# Mutating a nanobody against an eL8/eL30-family protein

The target is a ribosomal protein eL8/eL30/eS12/Gadd45 domain-containing protein from the TACK group.

Target sequence: MKILNKSQIEGFLSQVVKKGKIIYGTNEVLEELKGSKAVIVSQSIKPNVRQKLYRDCKKNSIPIIEYDGSSIELGRAIGKNFRISVLSIKSTGGYDLKEILPEVKS

Starting nanobody: DVQLQESGGGLVQAGGSLRLSCAASGSIDDFYIVGWWRQAPGKEREFVARILWWGSTKLADSVKGRFTISIDSAENTLALQMNRLKPEDTAVYYCFAWGEDNYWGQGTQVTVSS

Folding the sequences together gives this model.
């Protein structure tokens, strides 16, 4: 089982932001959830938003990656100077998503 | 209205192993997160391990490399394999399932003697 750390997620995001497509913000991610390759959530997500996000991601078979950092750190990882509680990767731009997905059972 | 029942606790010597199981009355696959918390005497309940519905796992730093969490969908059970046990692992271990509602098991005692 691969254990993801904060720096590995941040490194991957710095590449995806250049060549791929990322949607960020709670409403934006939820509204455009279908077709997402993965969703990344920070520790700062509000409980009611987290429950809706997990439910919708499960319904749509979209992996959720729990980022072990604050929303300000997640925003910084994609080059933003504001808080981002949740983001969605719509396209990786050719990078292998398995770099940030932990090993899953069967 | 789901019921969770832990089993597999007991007394074990330091360095030994135990495997905890948690049986659910409803389908364990219906939850977003299932996992284990523990509570030692005089302390607050602490996180041990969890699995997300799509298979991603997380373990507390204090148990990484020693504990393994898994789901057996065919048996509808959640398991915690505990290796290289230490006296500090002594606690009541609780199965936990989070979905539309949150459920806790009754707990199972694990005692690790030196």
């Amino acid at each position: 089982m691969k254990i993801l750390n904060k720096s590995q997620i941040e490194g991957f995001l710095s590449q995806v932001v250049k060549k791929g497509k990322i949607i960020y913000g709670t409403n934006e991610v939820l509204e455009e959830l279908k077709g997402s390759k993965a969703v990344i959530v920070s520790q700062s997500i509000k409980p009611n938003v987290r429950q809706k996000l997990y439910r919708d991601c499960k319904k749509n078979s979209i992996p959720i990656i729990e980022y072990d950092g604050s929303s300000i750190e997640l925003g910084r990882a994609i080059g933003k100077n504001f808080r981002i509680s949740v983001l969605s990767i719509k396209s990786t731009g050719g990078y292998d998503l398995k770099e940030i997905l932990p090993e899953v059972k069967s | 209205d789901v019921q969770l029942q832990e089993s597999g606790g007991g007394l074990v010597q330091a360095g030994g192993s135990l495997r905890l199981s948690c049986a659910a009355s409803g389908s364990i696959d219906d939850f977003y997160i299932v996992g284990w918390w523990r509570q030692a005497p005089g302390k607050e309940r602490e996180f041990v391990a969890r699995i997300l519905w799509w298979g991603s796992t997380k373990l507390a730093d204090s148990v990484k490399g020693r504990f393994t969490i898994s789901i057996d969908s065919a048996e509808n059970t959640l398991a915690l394999q505990m290796n290289r046990l230490k006296p500090e692992d002594t606690a009541v271990y609780y199965c936990f399932a989070w979905g539309e509602d949150n459920y806790w098991g009754q707990g199972t005692q694990v005692t690790v003697s030196s």

The site comprised a target helix bearing Arg50, Gln51, Tyr54, Arg55, Cys57 and Lys58, a strand from Ile64 to Glu66, and loop residues including Pro63, Leu101 and Pro102. Numbering is sequential along each chain and follows no antibody scheme. All structures and binding effects described here were computed, and none was tested experimentally.

## Glutamate in place of Phe31, isoleucine in place of Trp54

In the nanobody's CDR1, Phe31 grazed target Lys58. In CDR2, Trp54 lay against target Pro63, Ile64, Leu101, Pro102 and Val104 and hydrogen-bonded to the Ile64 backbone. The double mutant ranked far lower, with no reliable pose. Isoleucine probably covered less of this hydrophobic patch, but either mutation could have been responsible.

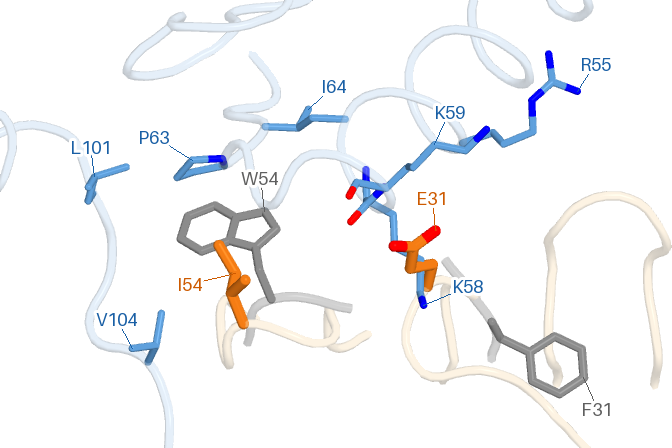
Ile54 and Glu31 overlaid on the earlier pose near target Ile64 and Lys58, with old side chains gray, new ones orange and target residues blue. Throughout, dashed lines are the polar contacts of just the one model drawn; the discussion ignores those that don't recur across predictions.

## Phenylalanine in place of Trp53

Trp53 of CDR2 rested on target Cys57, Lys58, Ser61 and Ile62. With phenylalanine, predicted binding became much less likely and the pose uncertain. In this sequence, the smaller ring may not have settled into place.

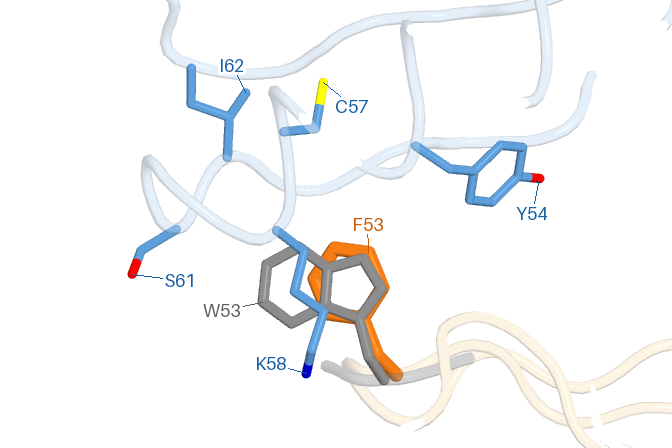
Phenylalanine replacing Trp53 near target Cys57, Lys58 and Ile62.

## Glutamine in place of Tyr32

Tyr32 of CDR1 lay across target Tyr54, Arg55 and Lys58. The modelled interface deteriorated sharply, leaving no dependable pose. An aromatic ring can cover the long carbon stems of arginine and lysine, which glutamine probably did poorly.

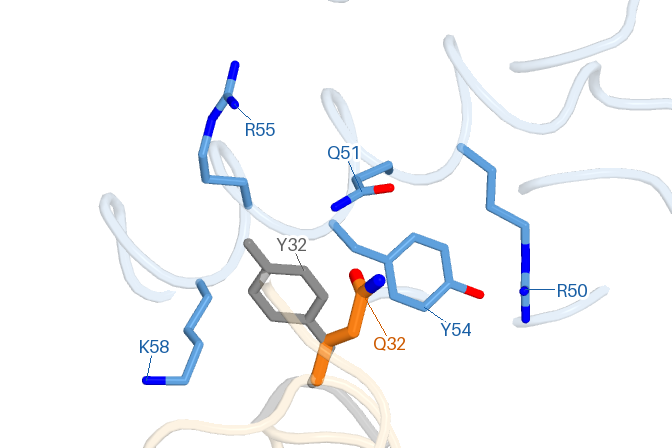
Gln32 overlaid on the earlier pose beside target Tyr54, Arg55 and Lys58.

## Phenylalanine in place of Leu52

Leu52 of CDR2 contacted target Glu66. This design ranked far lower and could not be placed confidently. The surrounding loop may have accommodated the larger ring badly.

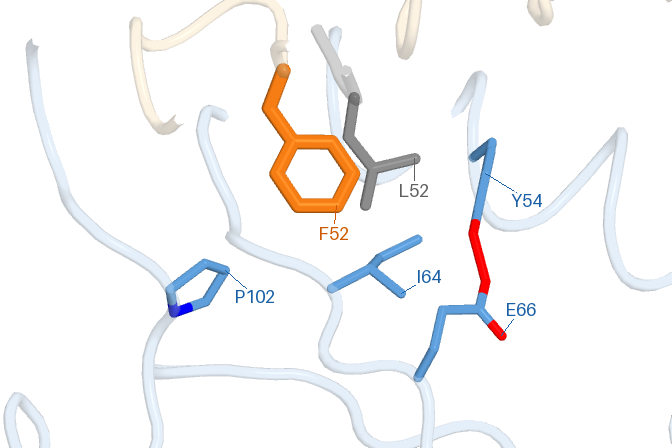
Phenylalanine replacing Leu52 near target Tyr54, Ile64 and Glu66.

## Glycine in place of Ser56

Ser56 of CDR2 only brushed target Pro102. The modelled interaction got stronger, and this became the working design. Gly56 lightly touched target Pro102 and Val104, too small a change to explain the gain. Glycine's backbone freedom may have eased the loop's turn.

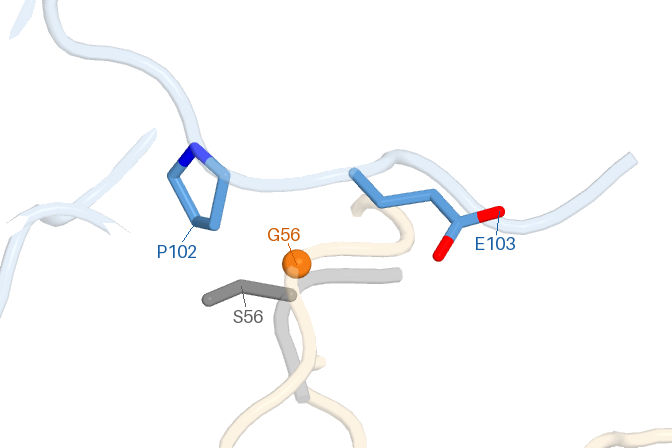
Glycine replacing Ser56 near target Pro102 and Glu103.

## Phenylalanine in place of Leu52, with Gly56

Nanobody Leu52 now made only light contact with target Tyr54, Ile64 and Glu66. The mutant ranked lower than the working design. Phe52 lay against target Glu66, whose charge was probably a poor partner for the ring.

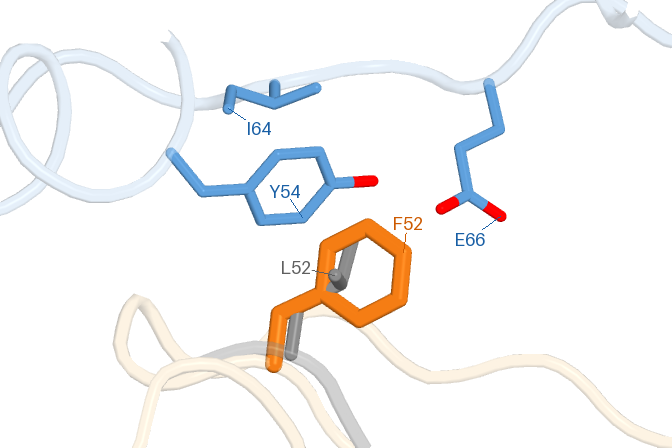
Phenylalanine replacing Leu52 beside target Tyr54, Ile64 and Glu66.

## Glutamine in place of Asp30, tyrosine in place of Trp98

Asp30 of CDR1 grazed target Lys58. Trp98 of CDR3 covered target Arg50, Gln51 and Tyr54 and hydrogen-bonded to Gln51. The modelled interaction weakened. Gln30 kept the light contact, while Tyr98 lost the hydrogen bond and merely skimmed those three residues and target Pro47. That suggests the smaller ring was costly, though neither mutation was tried alone.

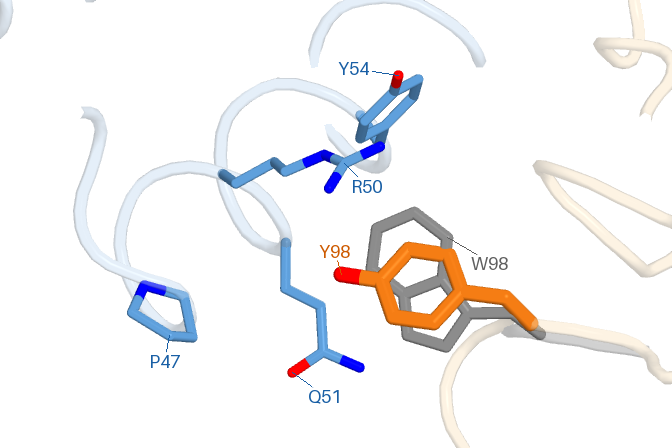
Tyrosine replacing Trp98 near target Arg50, Gln51 and Tyr54.

## Arginine in place of Tyr32

Nanobody Tyr32 still spanned target Tyr54, Arg55 and Lys58. By the model, the arginine variant was far less likely to bind, and no trustworthy pose emerged. Loss of the ring was the likely cause, perhaps compounded by neighboring positive charges.

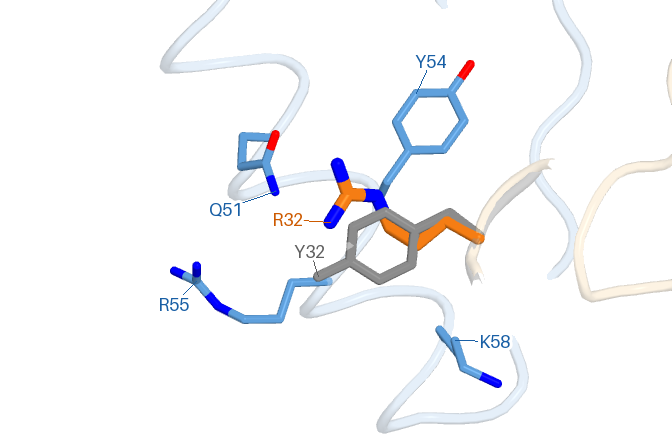
Arg32 overlaid on the earlier pose near target Tyr54, Arg55 and Lys58.

## Glutamate in place of Tyr32, histidine in place of Leu52

These mutations removed the nanobody's ring from target Tyr54, Arg55 and Lys58, and changed its light contact with Tyr54, Ile64 and Glu66. The design ranked far lower, without a credible pose. A complementary charge apparently could not replace the ring, although His52 may have shared the blame.

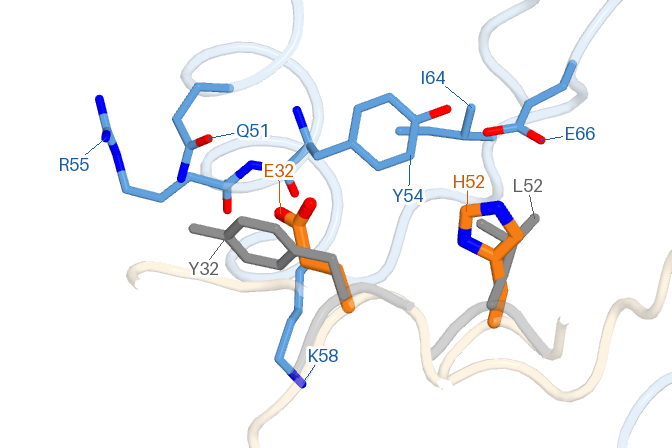
Glu32 and His52 overlaid on the earlier pose near target Tyr54, Arg55 and Glu66.

## Phenylalanine in place of Trp53, with Gly56

Nanobody Trp53 sat against target Cys57, Lys58, Ser61 and Ile62. This time the modelled interface improved, and the mutation was carried forward. Phe53 kept target Cys57 and Lys58 but traded Ser61 and Ile62 for Tyr54 and Ile64, a more hydrophobic setting. Only Gly56 distinguished this design from the earlier Phe53 variant, so glycine may have let the ring reach that spot.

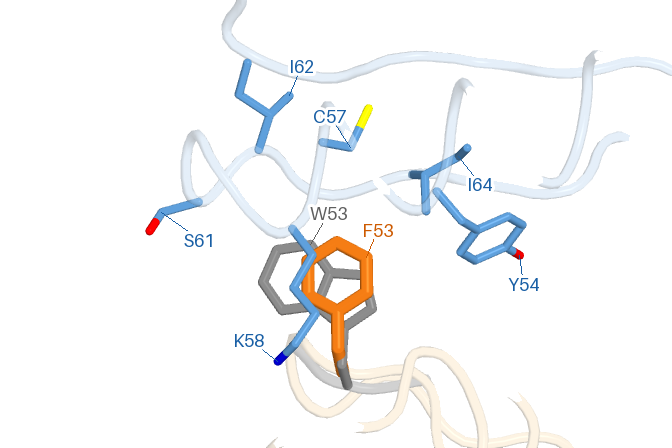
Phenylalanine replacing Trp53 among target Tyr54, Cys57, Lys58 and Ile64.

## Glutamine in place of Phe31

Nanobody Phe31 had only a glancing contact with target Lys58. Predicted binding weakened greatly, and the pose became unreliable. So slight a contact could not explain this, and the ring may instead have supported CDR1's shape.

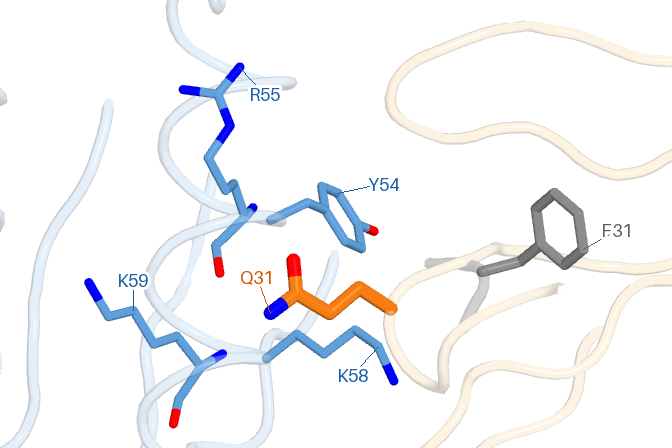
Gln31 overlaid on the earlier pose near target Lys58 and Lys59.

## Methionine in place of Glu100

Glu100 of CDR3 formed a salt bridge with target Arg55 and a backbone hydrogen bond to target Gln51. The mutant ranked far lower, with no convincing placement. Neutral methionine probably suited this polar, positively charged surface poorly.

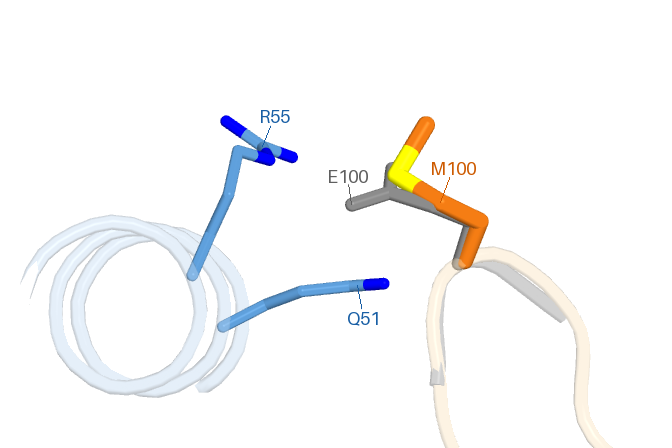
Met100 overlaid on the earlier pose near target Gln51 and Arg55.

## Valine in place of Phe31

Nanobody Phe31, at the edge of target Lys58, was exchanged for a smaller hydrophobic residue. The model found binding far less likely and gave no firm pose. Hydrophobicity alone seemed insufficient, consistent with a structural role for the ring.

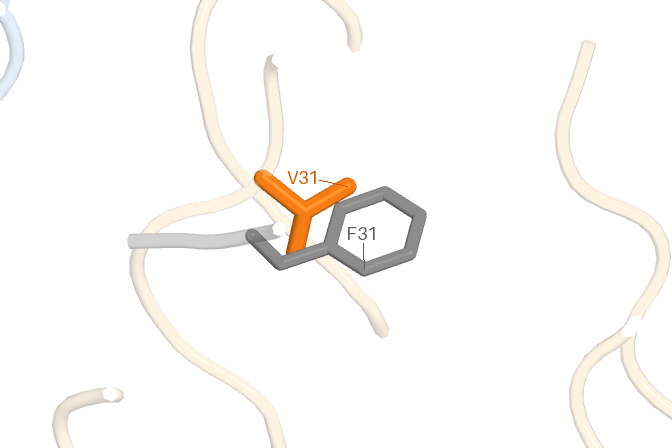
Val31 overlaid on the earlier pose, with no target residue close enough to draw.

## Phenylalanine in place of Trp54

Nanobody Trp54 covered target Pro63, Ile64, Leu101 and Pro102, with a hydrogen bond to the Ile64 backbone. The modelled interface deteriorated severely, and no pose was secure. Phenylalanine lacks tryptophan's breadth and its ring NH donor, and both may have mattered.

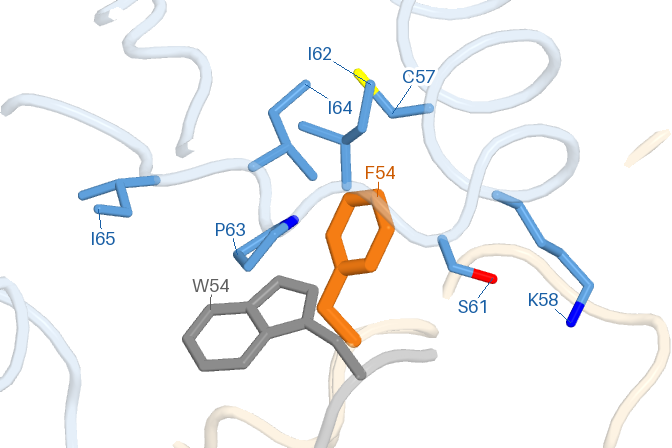
Phe54 overlaid on the earlier pose near target Pro63, Ile64 and Ile65.

## Asparagine in place of Gly55, aspartate in place of Glu100

Gly55 of CDR2 brushed target Val104, while nanobody Glu100 bonded to target Gln51 and Arg55. The pair ranked far lower and yielded no reliable complex. Aspartate may have been too short, or asparagine may have disturbed the CDR2 turn. The two effects could not be separated.

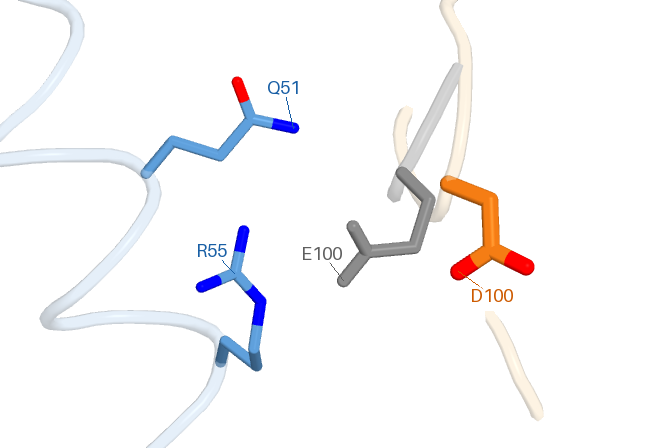
Asp100 overlaid on the earlier pose near target Gln51 and Arg55.

## Lysine in place of Ile33

Ile33 of CDR1 pressed against target Tyr54. With lysine, the modelled interaction was much weaker and its geometry uncertain. A charge was probably unwelcome in this hydrophobic contact.

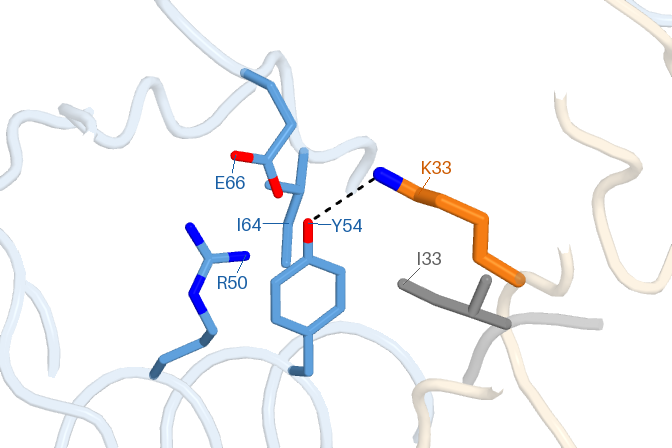
Lysine replacing Ile33 near target Arg50, Tyr54 and Glu66.

## Glutamate in place of Asp30

Nanobody Asp30 lightly touched target Lys58. The ranking was essentially unchanged, and the working design was retained. Glu30 made the same marginal contact. Elsewhere, nanobody Arg50 lost its salt bridge to target Glu66, suggesting that this pairing contributed little.

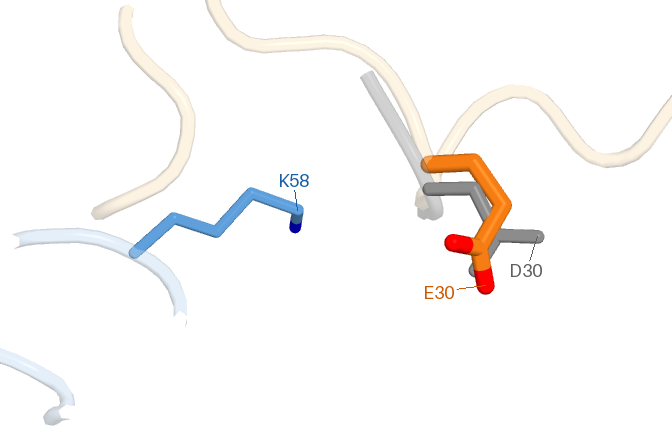
Glutamate replacing Asp30 near target Lys58.

## Phenylalanine in place of Leu52, arginine in place of Gly99

Nanobody Leu52 now rested on target Tyr54, and Gly99 of CDR3 made a backbone hydrogen bond to target Gln51. The design ranked higher, and both mutations were kept. Phe52 lay against target Ile3 and Tyr54, probably better partners than Glu66. Arg99 only grazed target Gln51. Nanobody Glu100 lost its hydrogen bond and its salt bridge to target Arg55, leaning on Gln51 instead. Phe53 may have prepared the way for Phe52, but neither new mutation could be credited alone.

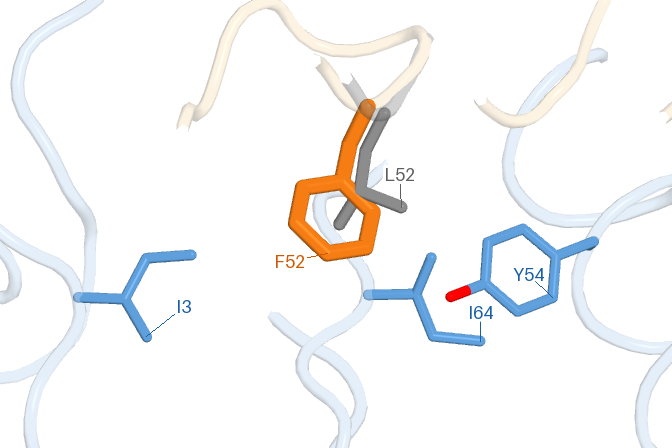
Phenylalanine replacing Leu52 near target Ile3, Tyr54 and Ile64.

## The resulting design

The best design carried Phe52, Phe53, Gly56 and Arg99. It ranked far higher than the start and had a confidently predicted interface.

Final nanobody: DVQLQESGGGLVQAGGSLRLSCAASGSIDDFYIVGWWRQAPGKEREFVARIFFWGGTKLADSVKGRFTISIDSAENTLALQMNRLKPEDTAVYYCFAWREDNYWGQGTQVTVSS

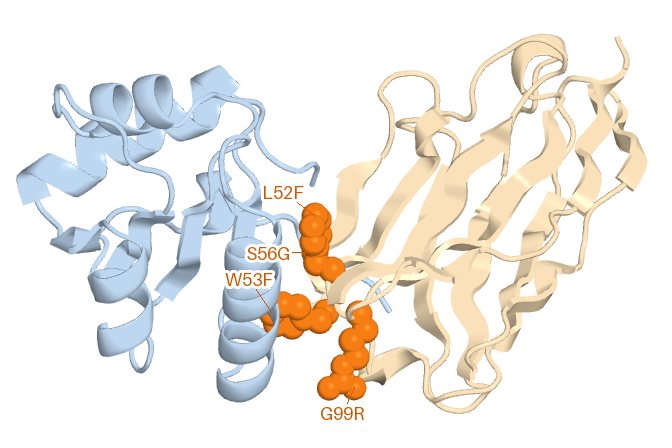
The final complex, with the target pale blue, the nanobody pale orange and side chains differing from the start as orange spheres.

## What this target wants from a binder

The predictions favored hydrophobic, largely aromatic side chains around target Tyr54, supplied by nanobody Tyr32, Ile33, Phe52, Phe53 and Trp98. They also favored tryptophan at nanobody position 54, covering the target's Pro63, Leu101 and Pro102 and hydrogen-bonding to its Ile64 backbone. At the margins, nanobody Asp29 made a backbone hydrogen bond to target Lys58, and the nanobody's own Lys58 paired with target Asp68.

The CDR2 preferences depended on context. Phe53 helped only with Gly56 present, and Phe52 was favored only alongside both of those and Arg99. The model also preferred keeping nanobody Phe31 despite its slight contact, and Glu100 even though its salt bridge proved dispensable.

The changes to avoid, by these predictions, were polar or charged replacements at nanobody positions 32 and 33, and smaller side chains at 31, 54 and probably 98.